# Mutating a minibinder against a Herbaspirillum flavodoxin

The starting design was a 63-residue minibinder that laid two helices against a flavodoxin protein from Herbaspirillum.

Target sequence: MHNCLVVCYSRSGHTARIGKEFADLCGADLEFIDDVSSRSGPLGYLRSVYESLFHKEPRINTSGKDPGDYAVVVLGTPVWAGNMAAPMRSYLARHRMRFHRIALFCTMGGRGGDRTLEEMADLCGKAPMARIAITDAEIRRGSYRSKLQSLQSRALELEMS

Starting binder: MSDEDEDRALQREVLAEEAARMIARKEDAMANPDKYKDETVDEAIDEMAERYYREVERRRRRR

Predicted complex (target, then binder):
Amino acid sequence: MHNCLVVCYSRSGHTARIGKEFADLCGADLEFIDDVSSRSGPLGYLRSVYESLFHKEPRINTSGKDPGDYAVVVLGTPVWAGNMAAPMRSYLARHRMRFHRIALFCTMGGRGGDRTLEEMADLCGKAPMARIAITDAEIRRGSYRSKLQSLQSRALELEMS
Amino acid sequence: MSDEDEDRALQREVLAEEAARMIARKEDAMANPDKYKDETVDEAIDEMAERYYREVERRRRRR
Repeated sequence: MHNCLVVCYSRSGHTARIGKEFADLCGADLEFIDDVSSRSGPLGYLRSVYESLFHKEPRINTSGKDPGDYAVVVLGTPVWAGNMAAPMRSYLARHRMRFHRIALFCTMGGRGGDRTLEEMADLCGKAPMARIAITDAEIRRGSYRSKLQSLQSRALELEMS
Repeated sequence: MSDEDEDRALQREVLAEEAARMIARKEDAMANPDKYKDETVDEAIDEMAERYYREVERRRRRR
């Protein structure tokens, strides 16, 4: 059994950047959720908002890593219209019964992070080991390192120093 | 503001209005659950796309 898998969905790259940095910090494996259909352009934007608001579960692709092989799965999503991205909802619906322990993060323009993380935990049926929300402004400034270190310590049950 | 900047702003305004319409639609669906049960995602997107392009074209003509 491996220690940690990071699974994230990203449209603009912000969530992917955080997921990659966290995976590097922890020596974790990394899984990206890929869209089957394009979300680019005005119609892609409208589809993304619609699916997130109406809790749709679109078709997704992954590389096929099994979250059941990991002691902790760290799940990351952008916040869209106050909700998790619809591709992350599809992933959770497909895989939640395979999770042992979970930790959560989201990226957001402003608000909605706490609600989104709470909904993810509810959908998984598990209390997360840790959860954080990182704003787009923090990403641009590079001022989120302590949040990632806190997520690492709590999710992997490390001593904080 | 350049003509290209004005057109991009116009497109963003119309997209924001469509997003607001989606929020109102969700609220209506919560209050009236049977009203939308037969609509597919593709049908909803097609309808929104038609409104978006029609409204963008309408505003371009009135600039």

The site was a largely hydrophobic helical stretch of the target, from Pro42 to Phe54. Binder helix 1 ran along it with Leu15, Met22, Arg25 and Lys26. Helix 2 contributed Val41, Ala44, Ile45 and Met48 around the target's Tyr50, and Ala49, Tyr52 and Tyr53 near the target's Pro42 and Leu43. Binder Asp42 formed a salt bridge with the target's Arg47.

All structures were computed, and every effect came from comparing predicted interfaces rather than from measurement. Each step mutated the parent sequence, meaning the best binder up to that point.

## Ile45Glu and Ala49Ile

The predicted effect of Ile45Glu with Ala49Ile was a large decrease in binding. Ile45 had rested against the target's Arg47 and Tyr50, and Ala49 against its Leu43, but the variant could not be placed reliably. A partly buried charge or crowding at position 49 could have been responsible. The pair was dropped.

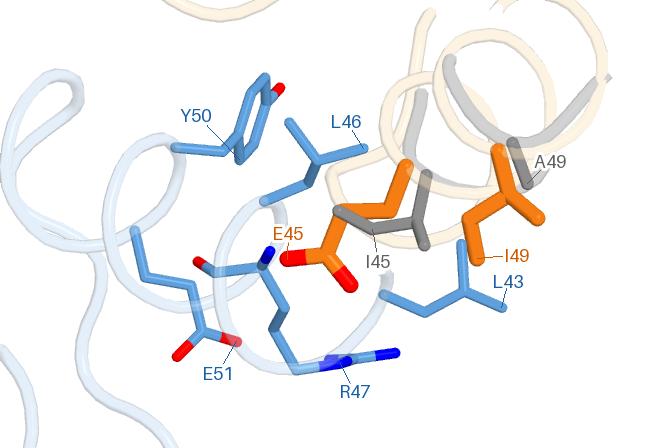
Ile45Glu and Ala49Ile overlaid on the parent's pose near target Leu43, Arg47 and Tyr50, with old side chains gray, new ones orange and target residues blue. The close-ups each come from a single predicted structure, whose polar contacts are dashed; only those that persist from model to model count as bonds in the text.

## Ala44Met

Ala44Met came out as a looser predicted binder than the parent sequence and was not kept. Methionine still touched the target's Tyr50, but binder Met48 lost that ring and the Asp42 salt bridge disappeared. The long side chain may have disturbed the packing around the tyrosine.

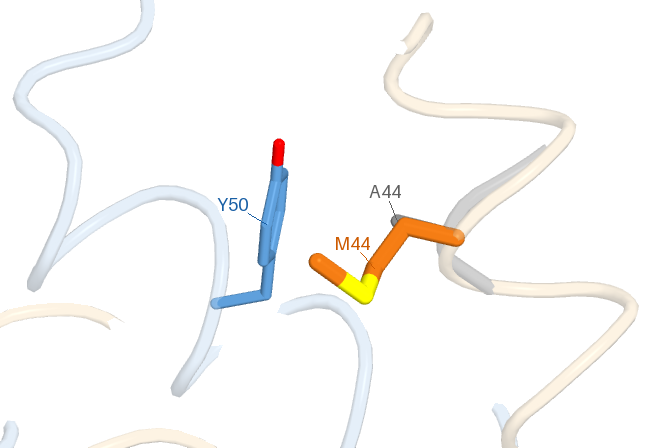
Ala44Met beside the target's Tyr50.

## Ile23Phe

The Ile23Phe mutation was predicted to help binding. Isoleucine had only grazed the target's Leu53, whereas phenylalanine settled against it and reached Ala81 in a target loop. The longer, flat side chain probably covered nonpolar surface that had been out of reach. This variant became the parent sequence.

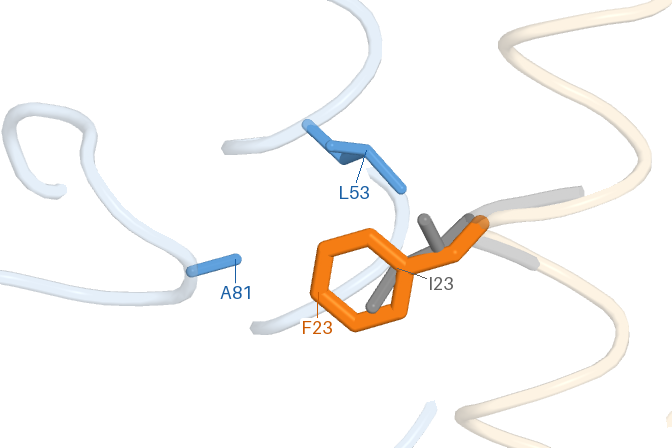
Ile23Phe with the target's Leu53 and Ala81.

## Arg25Phe and Val41Ala

Introducing Arg25Phe and Val41Ala sharply lowered the predicted affinity, and both were discarded. Arg25 had lain against the target's Phe54, and Val41 against its Tyr50 and Lys56. No trustworthy complex emerged. Alanine may have left a gap, or a rigid ring may have fitted worse than arginine's flexible chain.

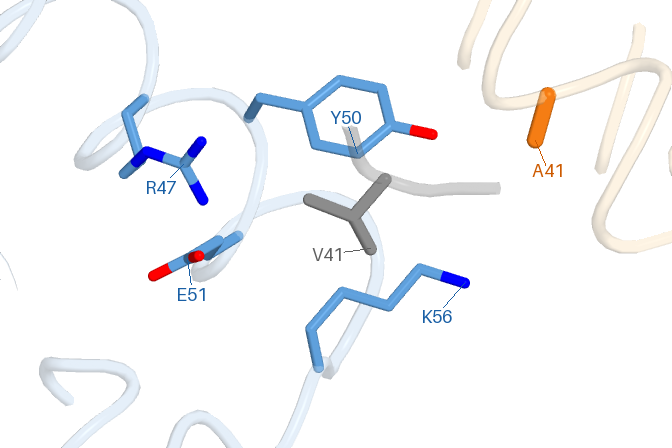
Val41Ala overlaid on the parent's pose near the target's Tyr50 and Lys56.

## Ile45Phe

For Ile45Phe, predicted binding was lower, so isoleucine stayed. The ring retained the target's Arg47 and Tyr50 and added its Leu46, which binder Tyr52 also picked up, while the Asp42 salt bridge was lost. Touching more residues did not mean a better fit, perhaps because the ring was the wrong shape.

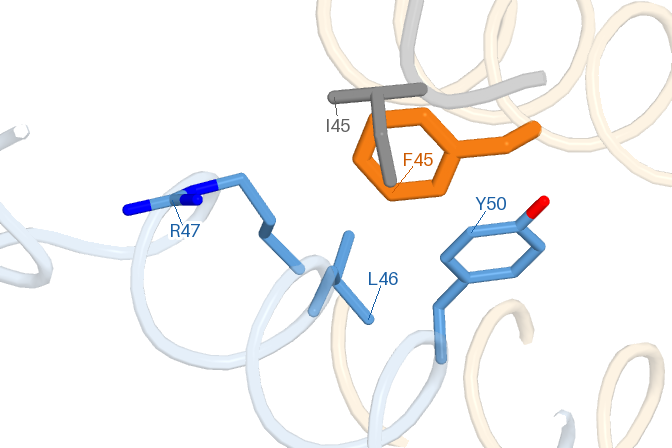
Ile45Phe among the target's Leu46, Arg47 and Tyr50.

## Met22Leu and Lys26Val

With Met22Leu and Lys26Val, the computed change in binding was a steep decrease, and the pair was rejected. Met22 had touched the target's Leu46, Val49 and Tyr50. Lys26 had lain across the target's Leu53 and Phe54 and hydrogen-bonded to the Leu53 backbone, a bond that valine's side chain cannot make. The variant's position was too uncertain to show what had changed.

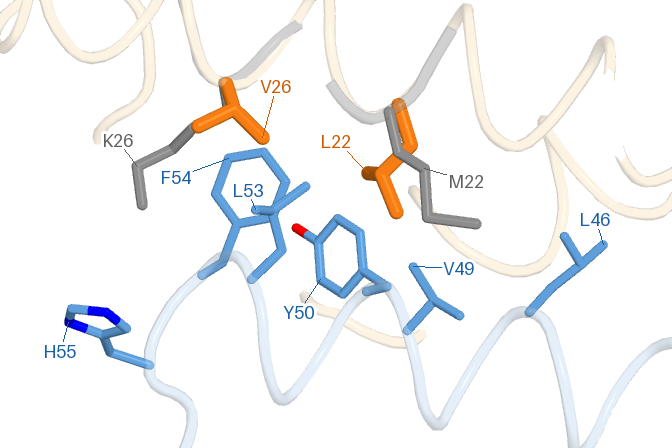
Met22Leu and Lys26Val overlaid on the parent's pose near the target's Val49, Tyr50, Leu53 and Phe54.

## Tyr52Phe and Tyr53Asn

Tyr52Phe with Tyr53Asn was modelled as probably looser than the parent sequence and was set aside. Phe52 preserved the contact with the target's Pro42, but Asn53 gave up tyrosine's hold on its Leu43. A short polar side chain covers leucine poorly, which suggests position 53, although neither mutation was tested alone.

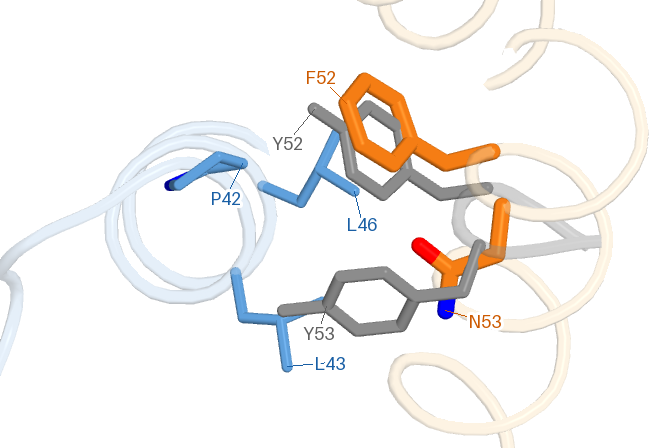
Tyr52Phe and Tyr53Asn near the target's Pro42, Leu43 and Leu46.

## Leu15Glu

The Leu15Glu mutation hurt predicted binding and was not retained. Glutamate stayed beside the target's Pro42 and Tyr45 but let go of its Leu46. Binder Met48 shifted from the target's Tyr50 to Leu46, and the Asp42 salt bridge broke. A carboxylate was probably a poor match for this greasy patch.

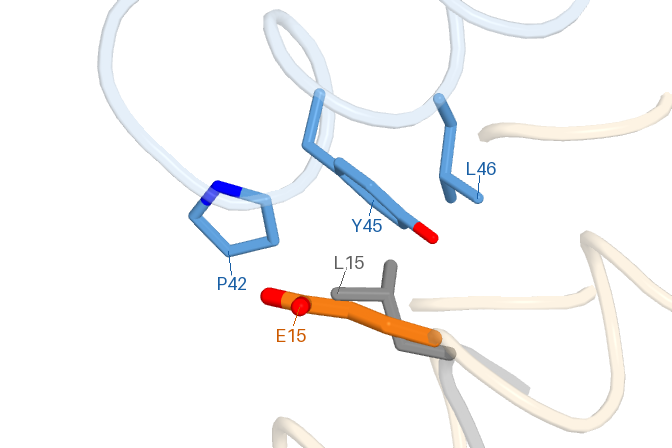
Leu15Glu with the target's Pro42, Tyr45 and Leu46.

## Met22Leu

Introducing Met22Leu alone raised the predicted affinity, giving a new parent sequence. Leucine held the target's Val49 and Tyr50 but left its Leu46, which binder Met48 took up. Binder Ile45 lost the target's Tyr50, and the Asp42 salt bridge went too, so that bridge was evidently dispensable.

The contacts do not readily explain the gain, though leucine's lower flexibility may have helped. The result also implicated Lys26Val in the earlier double mutant's decline.

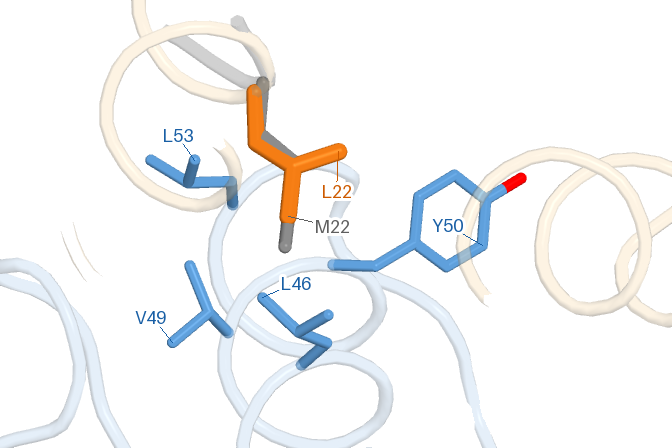
Met22Leu near the target's Leu46, Val49, Tyr50 and Leu53.

## Val41Leu

For Val41Leu, predicted binding was much lower, and valine remained. Valine had touched both Tyr50 and Lys56 of the target, while leucine touched only Tyr50. One extra carbon and a shifted branch point were costly, suggesting a tight shape requirement here.

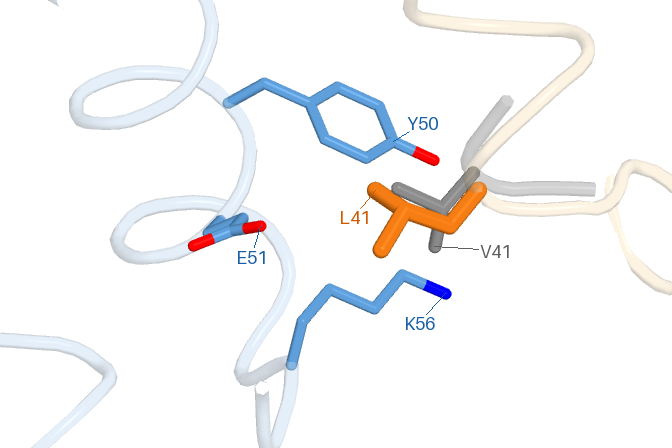
Val41Leu with the target's Tyr50, Glu51 and Lys56.

## Leu15Gly and Phe23Tyr

The predicted result of Leu15Gly with Phe23Tyr was a large drop in binding, so neither was adopted. No dependable binding mode was found. Glycine removed the side chain that had covered the target's Pro42, Tyr45 and Leu46, and it tends to weaken helices. Tyrosine added a hydroxyl to the ring that had met the target's nonpolar Leu53 and Ala81. Either could have contributed.

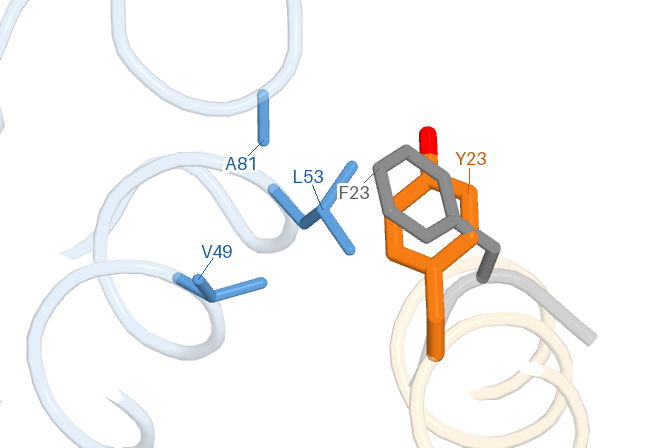
Phe23Tyr overlaid on the parent's pose near the target's Val49, Leu53 and Ala81.

## Ile45Phe alongside Leu22

Ile45Phe, now in the Leu22 background, again looked looser than the parent sequence in the prediction and was dropped. Both old and new side chains touched the target's Arg47, but binder Met48 lost the target's Tyr50. This parent had no Asp42 salt bridge to lose, which made the ring's bulk a likelier explanation for both results.

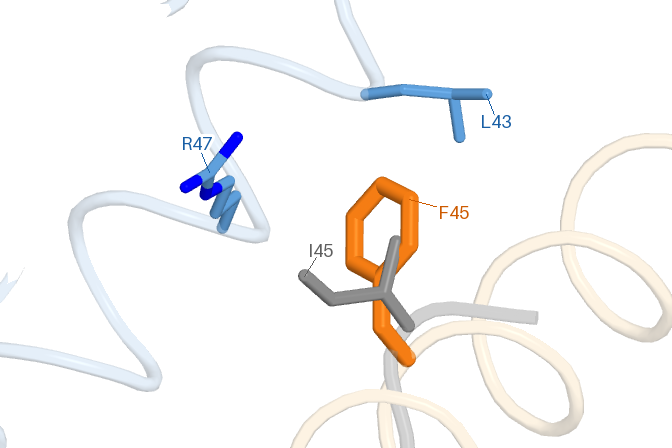
Ile45Phe near the target's Leu43 and Arg47.

## Ala29Ile

The Ala29Ile mutation was predicted to hurt binding badly and was discarded. Alanine had just brushed the target's Phe54, and isoleucine made no lasting contact with the target. That small loss hardly explains the outcome. The branched side chain may instead have disturbed the binder's own packing.

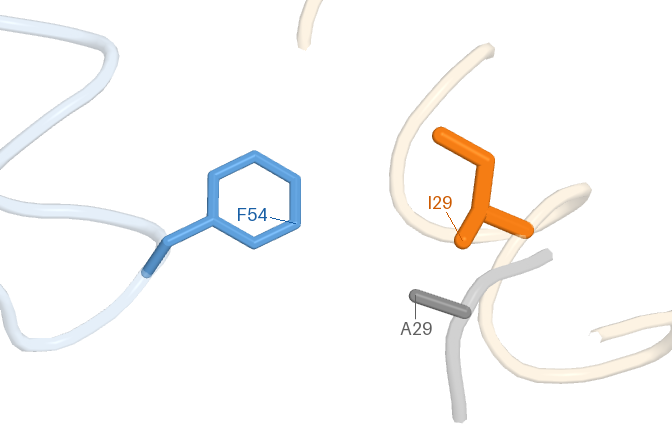
Ala29Ile near the target's Phe54.

## Tyr52Asn

Introducing Tyr52Asn greatly reduced the computed affinity, so tyrosine was kept. Tyrosine had covered the target's Pro42, whereas asparagine found no stable partner. Binder Tyr53 also lost the target's Leu43 and Met48 its Leu46, although Ile45 regained its Tyr50. Aromatic rings stack well on proline, and this one probably steadied that end of the interface.

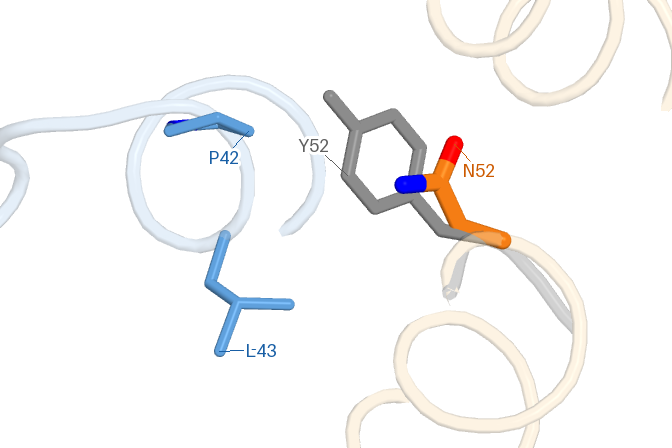
Tyr52Asn near the target's Pro42 and Leu43.

## Ala49Gln and Tyr52Arg

For Ala49Gln with Tyr52Arg, predicted binding was far lower, and the pair was abandoned. The variant had no well-defined position on the target. Long polar side chains had replaced those touching the target's Leu43 and Pro42, plausibly a mismatch for that nonpolar surface, but their separate effects were unknown.

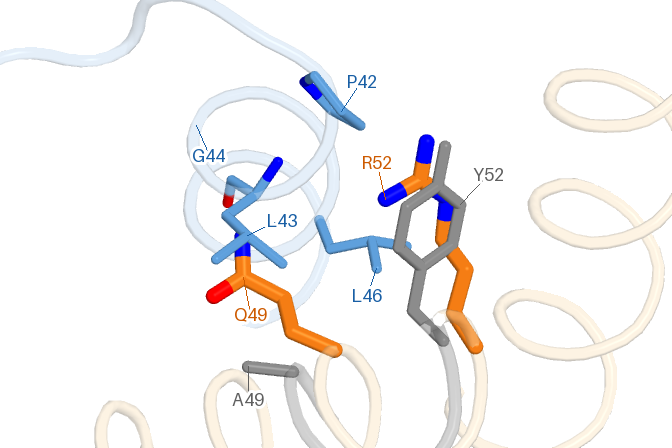
Ala49Gln and Tyr52Arg overlaid on the parent's pose near the target's Pro42, Leu43 and Leu46.

## Leu22Tyr and Arg25Lys

The modelled change for Leu22Tyr with Arg25Lys was a severe decrease in binding, and neither was carried forward. The complex could not be predicted with any certainty. Tyrosine may have been too large for leucine's place against the target's Val49 and Tyr50. Lysine kept the charge but lacked arginine's flat guanidinium group, which may have mattered beside the target's Phe54.

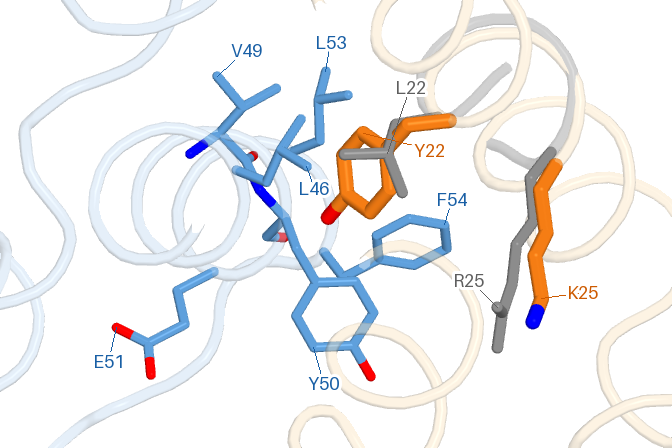
Leu22Tyr and Arg25Lys overlaid on the parent's pose near the target's Val49, Tyr50 and Phe54.

## Ala29Pro

Ala29Pro was predicted to bind far more loosely than the parent sequence and was rejected. Alanine's light touch on the target's Phe54 gave way to an unresolved arrangement. Proline lacks the backbone hydrogen that a helix needs, so it probably distorted helix 1. As with isoleucine here, the binder's own structure was the likelier problem.

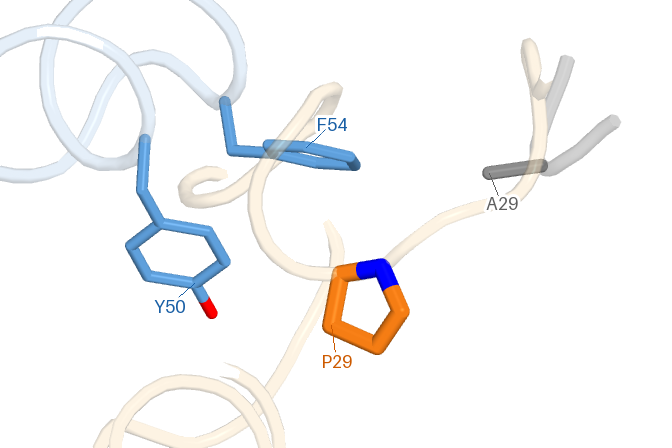
Ala29Pro overlaid on the parent's pose near the target's Tyr50 and Phe54.

## Ala19Val and Ala44Val

Together, Ala19Val and Ala44Val helped predicted binding, and both were kept. Val19 retained alanine's glancing contacts with the target's Tyr45 and Leu46 and also brushed its Val49. Val44 stayed against the target's Tyr50. These modest additions may have filled small gaps without the disruption suspected for Met44, but neither could be credited individually.

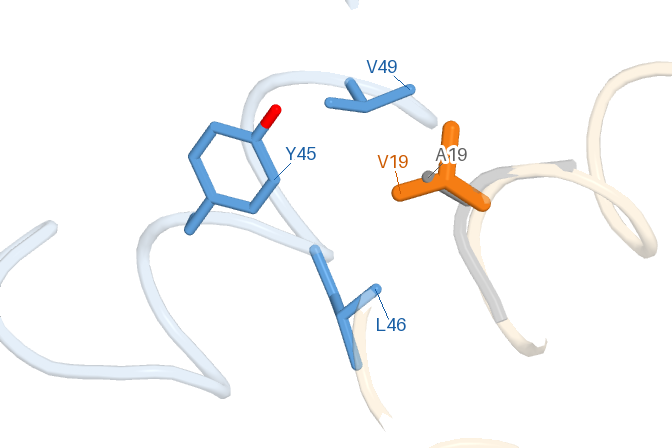
Ala19Val beside the target's Tyr45, Leu46 and Val49.

## The resulting design

The best design carried Ala19Val, Met22Leu, Ile23Phe and Ala44Val. Its interface was modelled with confidence, and its predicted binding was far better than the starting design's. Binder Glu18, Met48 and Tyr52 all touched the target's Leu46, and Ile45 again met its Tyr50.

Final binder: MSDEDEDRALQREVLAEEVARLFARKEDAMANPDKYKDETVDEVIDEMAERYYREVERRRRRR

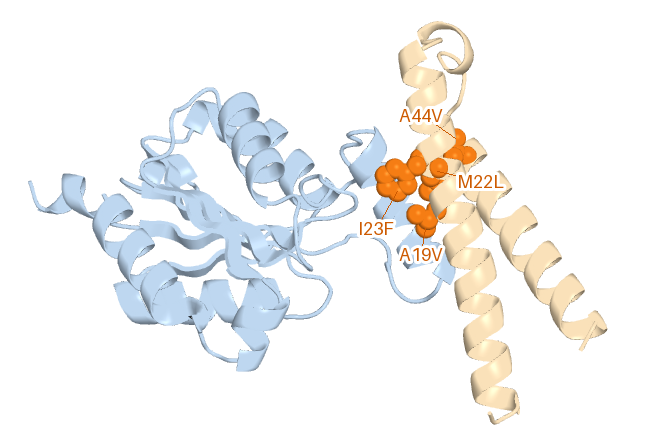
The final complex, with the target pale blue, the binder pale orange and the side chains that differ from the start as orange spheres.

## What this target wants from a binder

The predictions favored closely fitted hydrophobic side chains along the target's exposed helix. On binder helix 1, that meant Leu15 over the target's Pro42, Tyr45 and Leu46, Leu22 against its Val49 and Tyr50, and Phe23 reaching its Leu53 and Ala81. Lys26 appeared worth keeping for its hydrogen bond to the target's backbone. Arg25 covered the target's Phe54, though it was never mutated alone.

On helix 2, the predictions favored aliphatic side chains around the target's Tyr50: Val41, Ile45 and Met48, plus Val44, which arrived together with Val19. Aromatic residues at binder positions 52 and 53 suited the target's Pro42 and Leu43. The Asp42 salt bridge was not required.

The predictions disfavored glutamate at binder position 15, asparagine at 52, leucine at 41, methionine at 44, phenylalanine at 45, and isoleucine or proline in place of Ala29. Replacements for Ala49 fared poorly too, but only in pairs. Extra hydrophobic bulk seemed to pay only where there was room for it.